Antibody variants against a DUF6884 domain-containing protein

The antibody Fv in this series covered a mostly helical surface of a DUF6884 domain-containing protein from Pseudomonadota. The patch was rich in arginine and glutamate, with proline, isoleucine, phenylalanine and methionine offering nonpolar surface among the charges. Every structure and effect here came from computational prediction and scoring of the interface, and none was confirmed by experiment.

Target sequence: MTDLYLISCVAKKRDRAVPAKDLYVSEWFCKAREYVESRSGIWYILSAKLGLVAPDQVVEPYDQTLNRMPIAERRAWAHRVRNQMDEQLPSGPSEEVRCIVLAGSRYREFLMEYLNGRFVVEIPMEHLAIGKQLQWLTKRR

Starting Fv: VH: QITLKESGPTLVKPTQTLTLTCTVSGFSLTLYEVHWIRQPPGKALEWLGVIYVSGGTDYNAAFMSRLTITKDNSKNQVVLTMNNMDPVDTATYYCARNRLLSSPLEYWGQGTLVTVSS VL: DIQMTQSPSSLSASVGDRVTITCKASQDISKYLAWYQQKPGKAPKLLIYDASNRATGVPDRFSGSGYGTDFTFTISSLQPEDIATYFCQQSYSLPYTFGQGTKLEIK

A model of the two together, with the target as the first chain:
């Protein structure tokens, strides 16, 4: 079983182009990155501007967040992300993929139908407040 | 055939809690969100809230303190609960399903008139 | 909340006439506007979504156009069965909001 991690972050960003994994400077993102990098598998970032982004992809800083988007634009964003996932994510017909979602509700809601149809989906921090999420990530590093 | 049907009491006294059930057929609540809308007699439609595929909700801020939407995917039921009813809440209540991959409300229930009076 | 202003509030026309109803949003809503038909005692029926797309089974005489804040709904040749109230609705942001309606009558 291959593990795929999806991370979203709405936090403060660096002020210059860097690899996407280095763009976000919040404690939450740093802990999430440490967690997923400590595990075998692949991971992507869900960017409000760019959609599905590989961690090593150099990206410009941006100020967009789904948390401030109207519902129509969040749906349009999800449609673009689904297309990117069709093109970029593994489809291993003989191998089941487990998708671990570390993304807020605004980022995952309109992807859930797609993800559930394609992967075994887990949302391990779904019912945790932010402080509990930090504990969860730290304890499992 | 896709259908939605609202059921529940048609007369409610002021301060009581309204509970309406939307029973759906022809589609899965694991694939489509369901919205609640009301229409006071002779007035414009008012959007009340939505329950998403995941079970998450969004509510109209004007009603949010007294409104709860829940669902049971296996029973094909979406439940609206509205506390502290007032005569101004007299309206026809509808449940409706979204269009796949878009926001417009494509399928509507027949509606149920709820009268709030002493 | 986004206010939707419809005009006219009512109109009367003859069979075969071209009918135009407008809807104005208080802010830019892109293409995310729908038009509904509602007959007395019935639920709304979706006619147009995303400003200009006809819903399944909707006759060609119904059309919509617009982008941003100004939207137009047209019935190219009015039929007797088109007597109804027509509403616009924005689906750009929550809460969804509706126009107050245009009551259409046949002369």
């Amino acid at each position: 079983m291959t593990d795929l991690y999806l991370i979203s972050c709405v936090a403060k960003k660096r002020d210059r182009a860097v690899p996407a994994k280095d763009l976000y400077v919040s404690e939450w993102f740093c802990k999430a990155r440490e967690y997923v990098e400590s595990r075998s598998g692949i991971w992507y970032i869900l960017s409000a501007k760019l959609g599905l982004v590989a961690p090593d992809q150099v990206v410009e800083p941006y100020d967009q967040t789904l948390n401030r988007m109207p519902i129509a634009e969040r749906r349009a964003w999800a449609h673009r992300v689904r297309n990117q996932m069709d093109e970029q994510l593994p489809s291993g017909p003989s191998e089941e993929v487990r998708c671990i979602v570390l993304a807020g509700s605004r980022y995952r809601e309109f992807l859930m139908e797609y993800l559930n149809g394609r992967f075994v989906v887990e949302i391990p921090m779904e019912h945790l407040a932010i402080g509990k999420q930090l504990q969860w990530l730290t304890k499992r590093r | 055939q896709i259908t939605l049907k609202e059921s529940g009491p048609t007369l409610v006294k002021p301060t009581q809690t309204l509970t309406l059930t939307c029973t759906v057929s022809g589609f899965s609540l694991t694939l489509y969100e369901v919205h609640w809308i009301r229409q006071p007699p002779g007035k414009a439609l008012e959007w009340l809230g939505v329950i998403y595929v995941s079970g998450g909700t969004d509510y109209n801020a004007a009603f949010m303190s007294r409104l709860t939407i829940t669902k049971d995917n296996s029973k094909n039921q979406v439940v609206l609960t509205m506390n502290n009813m007032d005569p101004v809440d007299t309206a026809t209540y509808y449940c409706a399903r979204n269009r796949l991959l878009s926001s417009p409300l494509e399928y509507w229930g027949q509606g149920t008139l709820v009268t709030v009076s002493s | 909340d986004i206010q939707m202003t419809q005009s006219p509030s009512s109109l009367s026309a003859s069979v075969g006439d071209r009918v135009t109803i407008t809807c104005k949003a208080s802010q830019d809503i892109s293409k995310y506007l729908a038009w509904y038909q509602q007959k007395p005692g019935k639920a709304p029926k979706l006619l147009i979504y995303d400003a200009s797309n006809r819903a399944t089974g909707v006759p060609d005489r119904f059309s919509g156009s617009g982008y941003g804040t100004d939207f137009t709904f047209t019935i190219s040749s009015l039929q007797p069965e088109d007597i109804a109230t027509y509403f616009c609705q924005q689906s750009y942001s929550l809460p969804y909001t509706f126009g107050q309606g245009t009551k259409l009558e046949i002369k």

Residues are numbered sequentially along each chain, without an antibody numbering scheme. At the start, heavy-chain Glu33 and Asp58 formed salt bridges with target Arg75 and Arg106, respectively, while heavy-chain Tyr52 lay against target Glu109 and Phe110. The light chain covered target Pro70 to Glu73, mainly through CDR-L3. Each step was made on the best variant so far, the working design, and compared with it.

The first step, heavy-chain L31N in CDR-H1, left predicted affinity about the same. Leucine had rested against target Glu113, and the similarly sized but polar asparagine did likewise, so this contact did not seem to need a hydrophobic side chain. The starting Fv remained the working design.

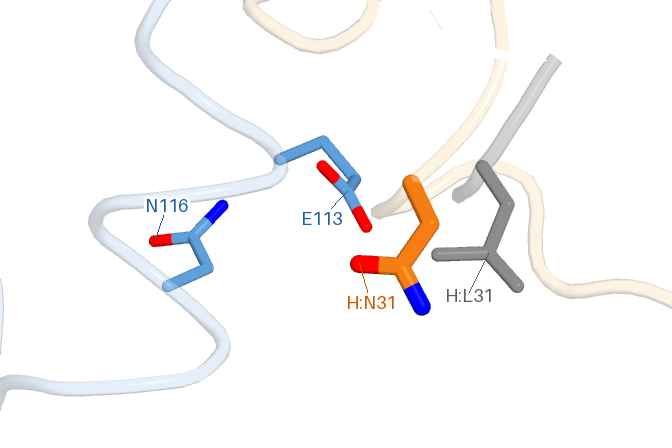
Heavy-chain L31N is shown with the old side chain in gray, the new one in orange, and target Glu113 and Asn116 in blue. Dashes in these pictures mark polar contacts in a single prediction; the text counts only contacts that most of the models share.

Heavy-chain S102E, in CDR-H3, ranked better. Serine and glutamate both only grazed target Arg75, so direct contact did not explain the gain, although a negative charge near that arginine may have helped at longer range. The substitution was carried forward into the working design.

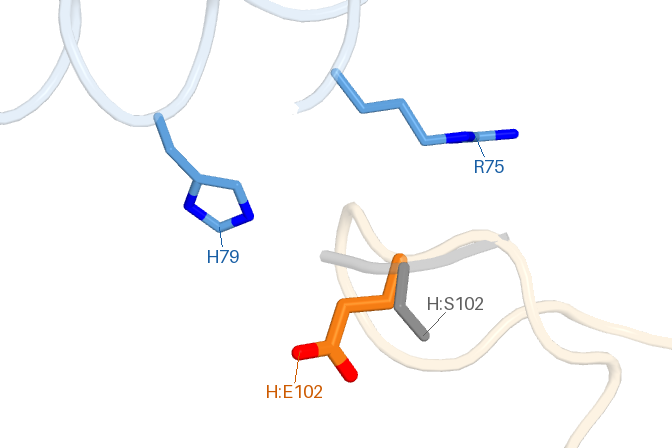
Heavy-chain S102E is shown with target Arg75 and His79.

With heavy-chain E33N+L101A, predicted affinity fell sharply. Glu33 in CDR-H1 had paired with target Arg75, and Leu101 in CDR-H3 had nestled against target His79, Arg82 and Phe110. The variant could not be placed reliably, leaving its contacts unknown. Losing the charge, the nonpolar bulk or both could have been responsible.

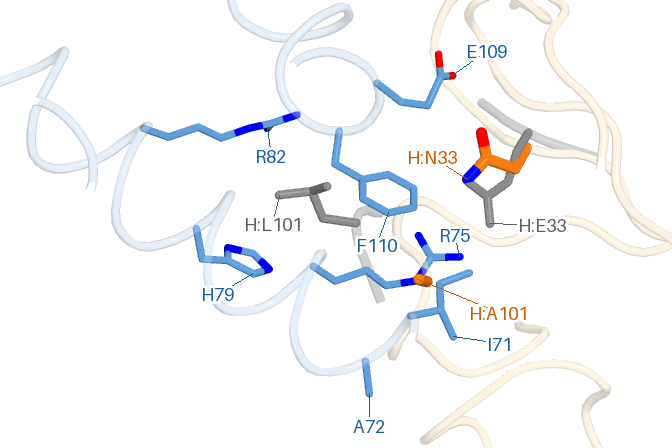
Heavy-chain E33N+L101A is overlaid on the working design's pose, near target Arg75, His79, Arg82 and Phe110.

Heavy-chain L31N was tried again, now alongside Glu102, and ranked far worse. Leucine had still been touching target Glu113, but with asparagine no dependable arrangement of the complex emerged. A previously neutral substitution had become costly, suggesting that position 31 was sensitive to the state of CDR-H3.

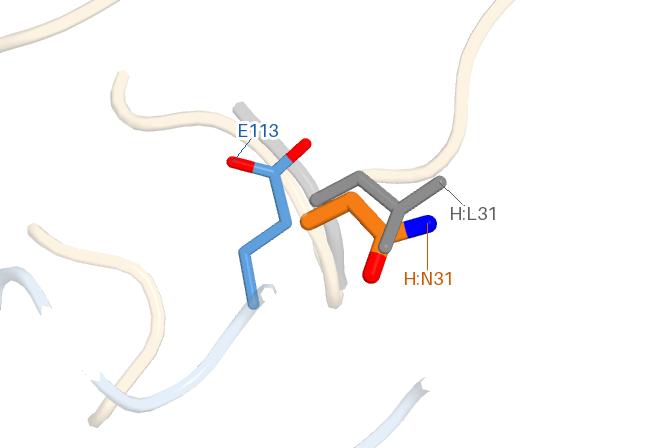
Heavy-chain L31N is overlaid on the working design's pose beside target Glu113.

Heavy-chain V53H+L101Y made the modelled interaction much weaker. Val53 in CDR-H2 had made a backbone hydrogen bond to target Glu109, while Leu101 had occupied the space by target His79, Arg82 and Phe110. The variant's position was uncertain. Either of the larger aromatic side chains might have crowded the interface, but this step could not separate them.

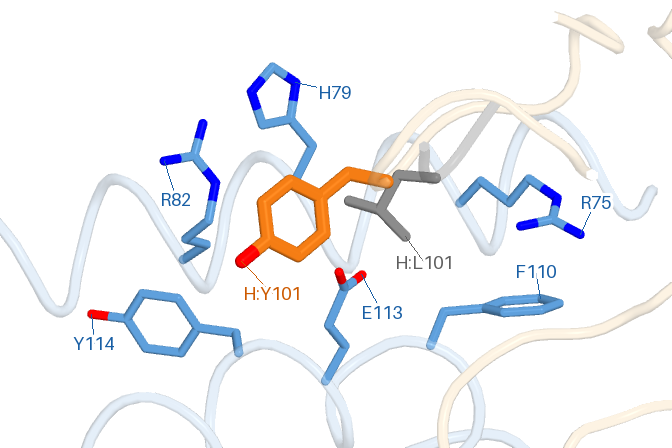
Heavy-chain L101Y is shown among target Arg75, His79, Arg82 and Phe110.

Predicted affinity was far lower for heavy-chain Y52A, in CDR-H2. The tyrosine had spanned target Ile71, Glu109 and Phe110, linking separate stretches of the target chain. Alanine's methyl group could hardly cover that surface, which may be why the prediction did not settle on a binding mode.

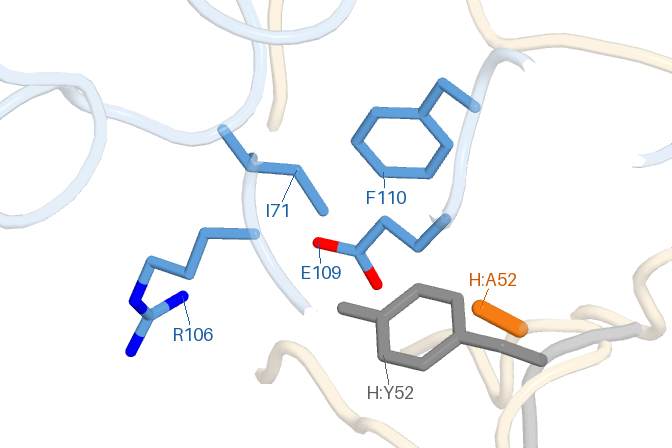
Heavy-chain Y52A is shown with target Ile71, Arg106, Glu109 and Phe110.

The combination of heavy-chain E33P + light-chain S93D ranked much worse. Heavy-chain Glu33 had supplied the salt bridge to target Arg75, and light-chain Ser93 had sat against target Pro70. No trustworthy complex was available for comparison. Proline removed a charge and restricted the backbone, while aspartate brought a charge toward a nonpolar ring; either could have hurt.

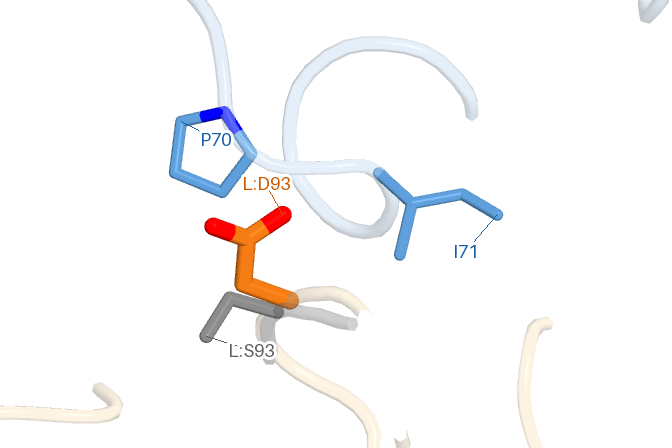
Light-chain S93D is shown beside target Pro70 and Ile71.

After heavy-chain D58S, in CDR-H2, predicted affinity fell steeply. Aspartate had formed the salt bridge with target Arg106, and with serine the Fv had no well-defined placement. A short, neutral hydroxyl side chain was probably a poor replacement for a carboxylate facing arginine.

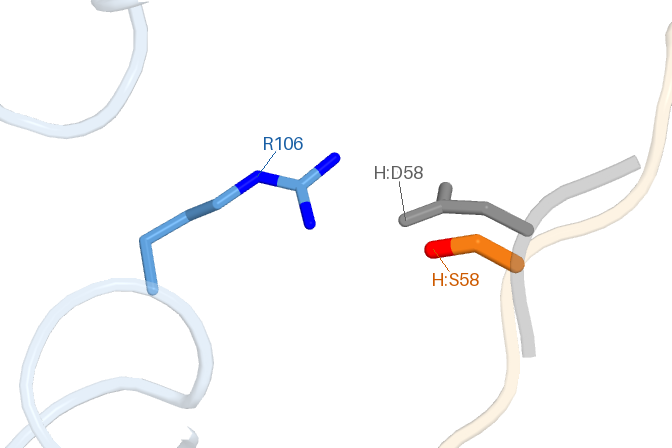
Heavy-chain D58S is shown with target Arg106.

Heavy-chain L31T gave a much weaker modelled interaction. Whether threonine kept leucine's contact with target Glu113 could not be read from the uncertain structure. Its shorter, beta-branched side chain may have fitted poorly in this background, though the first step argued against a general need for leucine.

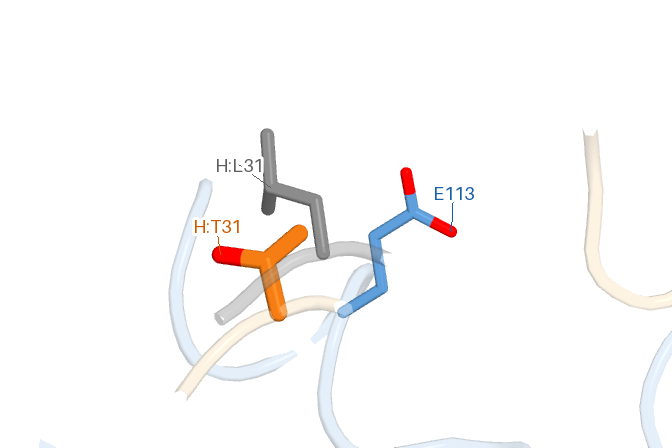
Heavy-chain L31T is shown next to target Glu113.

Heavy-chain Y52F ranked far worse. Phenylalanine retained the ring that had met target Ile71, Glu109 and Phe110, yet the complex was no longer predicted with confidence. This pointed to the tyrosine hydroxyl, although it had no evident hydrogen bond to the target in the working design, so those contacts did not explain the loss.

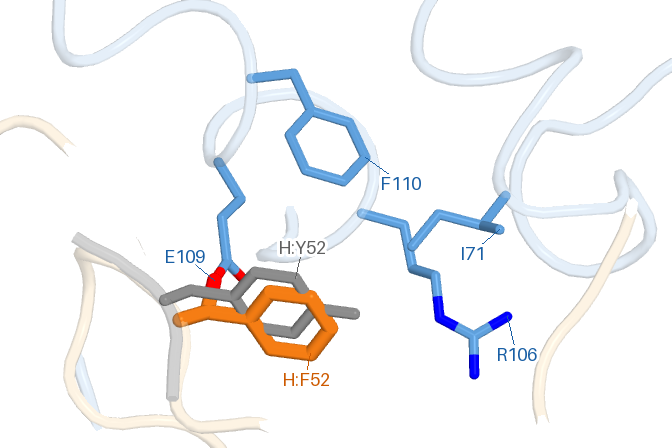
Heavy-chain Y52F is shown among target Ile71, Arg106, Glu109 and Phe110.

For heavy-chain V53Y, predicted affinity was much lower. Valine's hydrogen bond to target Glu109 had involved the backbone, so in principle another residue could have kept it, but the variant found no reliable position. A bulky ring may have pushed CDR-H2 away from the helix, which would also fit the earlier variant containing histidine here.

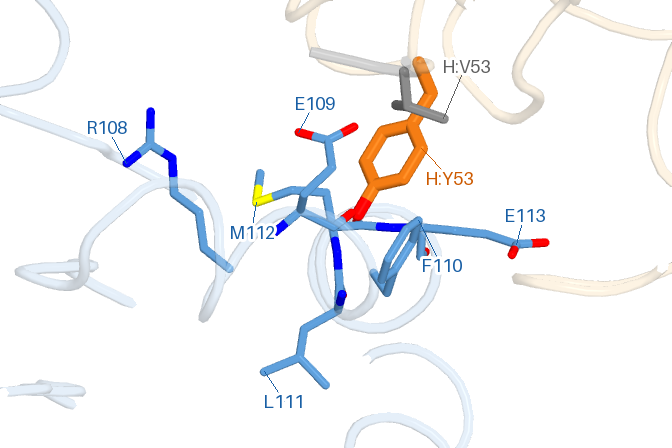
Heavy-chain V53Y is overlaid on the working design's pose along target Arg108 to Glu113.

The modelled interaction became far weaker with heavy-chain Y52L+S103R. Tyr52 had covered target Ile71, Glu109 and Phe110, and Ser103 in CDR-H3 had hydrogen-bonded to target Arg75; the new contacts could not be assigned. The introduced arginine might have repelled target Arg75, but other replacements of the tyrosine had been very costly alone, so its share was unclear.

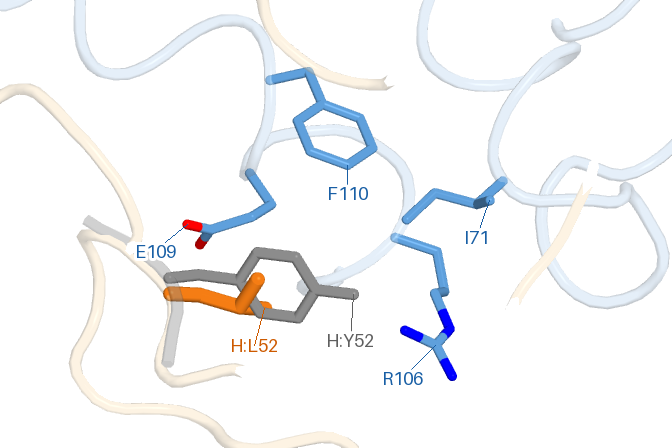
Heavy-chain Y52L is overlaid on the working design's pose near target Ile71, Arg106, Glu109 and Phe110.

Heavy-chain E33D lowered predicted affinity greatly. Aspartate kept the charge that had paired with target Arg75, but the docking geometry became doubtful. Because aspartate is one methylene shorter than glutamate, the salt bridge probably depended on reach as well as charge.

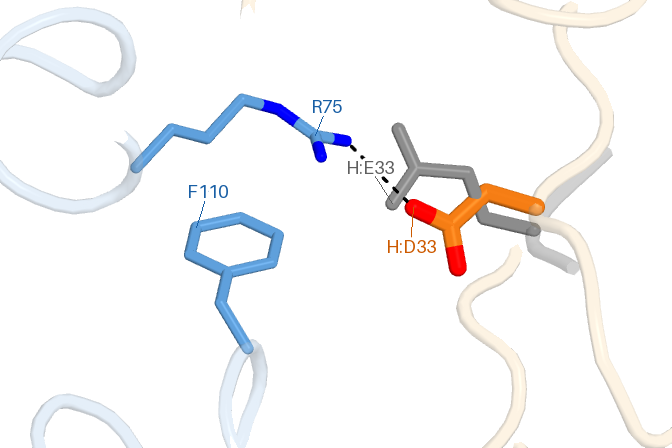
Heavy-chain E33D is shown with target Arg75 and Phe110.

Light-chain S91I+Y92M, in CDR-L3, ranked much worse. Isoleucine, like serine, only brushed target Ile71 and Ala72. Methionine preserved the backbone hydrogen bonds to those residues and the contact with target Pro70, but lost tyrosine's packing and hydrogen bond with target Glu73. Nearby, light-chain Tyr96 gained contact with target Ile71 as heavy-chain Tyr52 lost it. Releasing target Glu73 was a plausible cause, though neither substitution was tested alone.

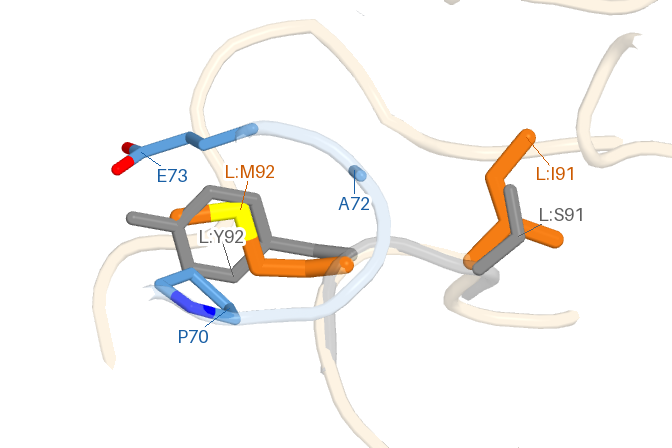
Light-chain S91I+Y92M is shown with target Pro70, Ala72 and Glu73.

With heavy-chain L31N+P104A, predicted affinity rose, and both substitutions entered the working design. Asn31 stayed against target Glu113 and added a hydrogen bond to target Asn116. Elsewhere in the heavy chain, Tyr32 met target Glu113, Tyr52 exchanged its contact with target Ile71 for a hydrogen bond to target Arg74, and Val53 gave up its backbone bond to target Glu109 while settling against target Met112.

Neither proline nor alanine at heavy-chain position 104 touched the target consistently. Yet P104A was all that distinguished this variant from the poorly ranked one in the fourth step, so removing the proline may have relaxed CDR-H3 enough to let the neighbouring loops resettle. Its effect without heavy-chain Asn31 was not tested.

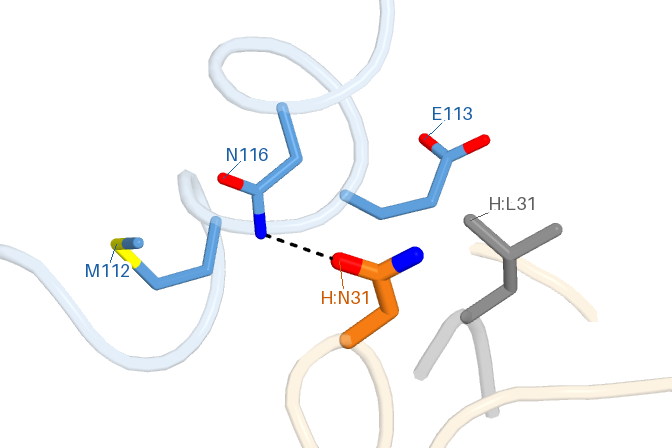
Heavy-chain L31N is shown with target Met112, Glu113 and Asn116.

The best variant of the series carried heavy-chain L31N+S102E+P104A with an unchanged light chain. It ranked far better than the start, and its interface was predicted with confidence.

Final Fv: VH: QITLKESGPTLVKPTQTLTLTCTVSGFSLTNYEVHWIRQPPGKALEWLGVIYVSGGTDYNAAFMSRLTITKDNSKNQVVLTMNNMDPVDTATYYCARNRLLESALEYWGQGTLVTVSS VL: DIQMTQSPSSLSASVGDRVTITCKASQDISKYLAWYQQKPGKAPKLLIYDASNRATGVPDRFSGSGYGTDFTFTISSLQPEDIATYFCQQSYSLPYTFGQGTKLEIK

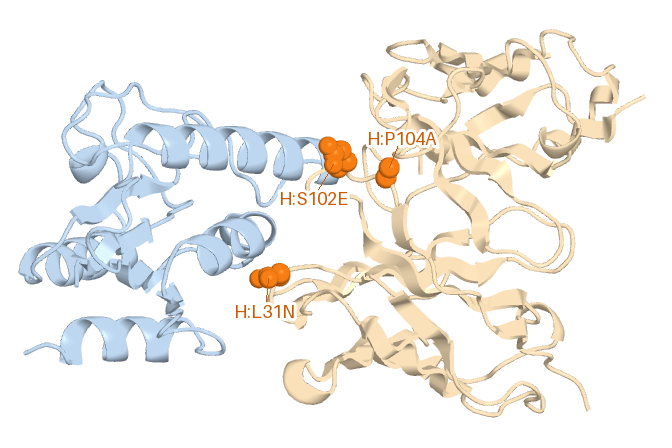
The whole final complex is shown with the target in pale blue, the Fv in pale orange and the side chains of heavy-chain L31N+S102E+P104A as orange spheres.

Against this target, the predictions favored acidic side chains facing the arginines: heavy-chain Glu33, at its full length, for target Arg75, and heavy-chain Asp58 for target Arg106. They favored tyrosine, hydroxyl included, at heavy-chain position 52 by target Arg74, Glu109 and Phe110, with a compact valine next to it. Support for heavy-chain Leu101 against target His79, Arg82 and Phe110, heavy-chain Ser103 at target Arg75, and light-chain Tyr92 along target Pro70 to Glu73 was less direct, coming from contacts and paired substitutions.

In the heavy chain, glutamate was also preferred to serine at position 102, and with it in place, asparagine at 31 was favored only together with alanine at 104. The changes to avoid, by these predictions, were neutralizing the salt-bridging acids, shortening heavy-chain Glu33, trimming heavy-chain Tyr52, and putting a bulky ring at heavy-chain position 53.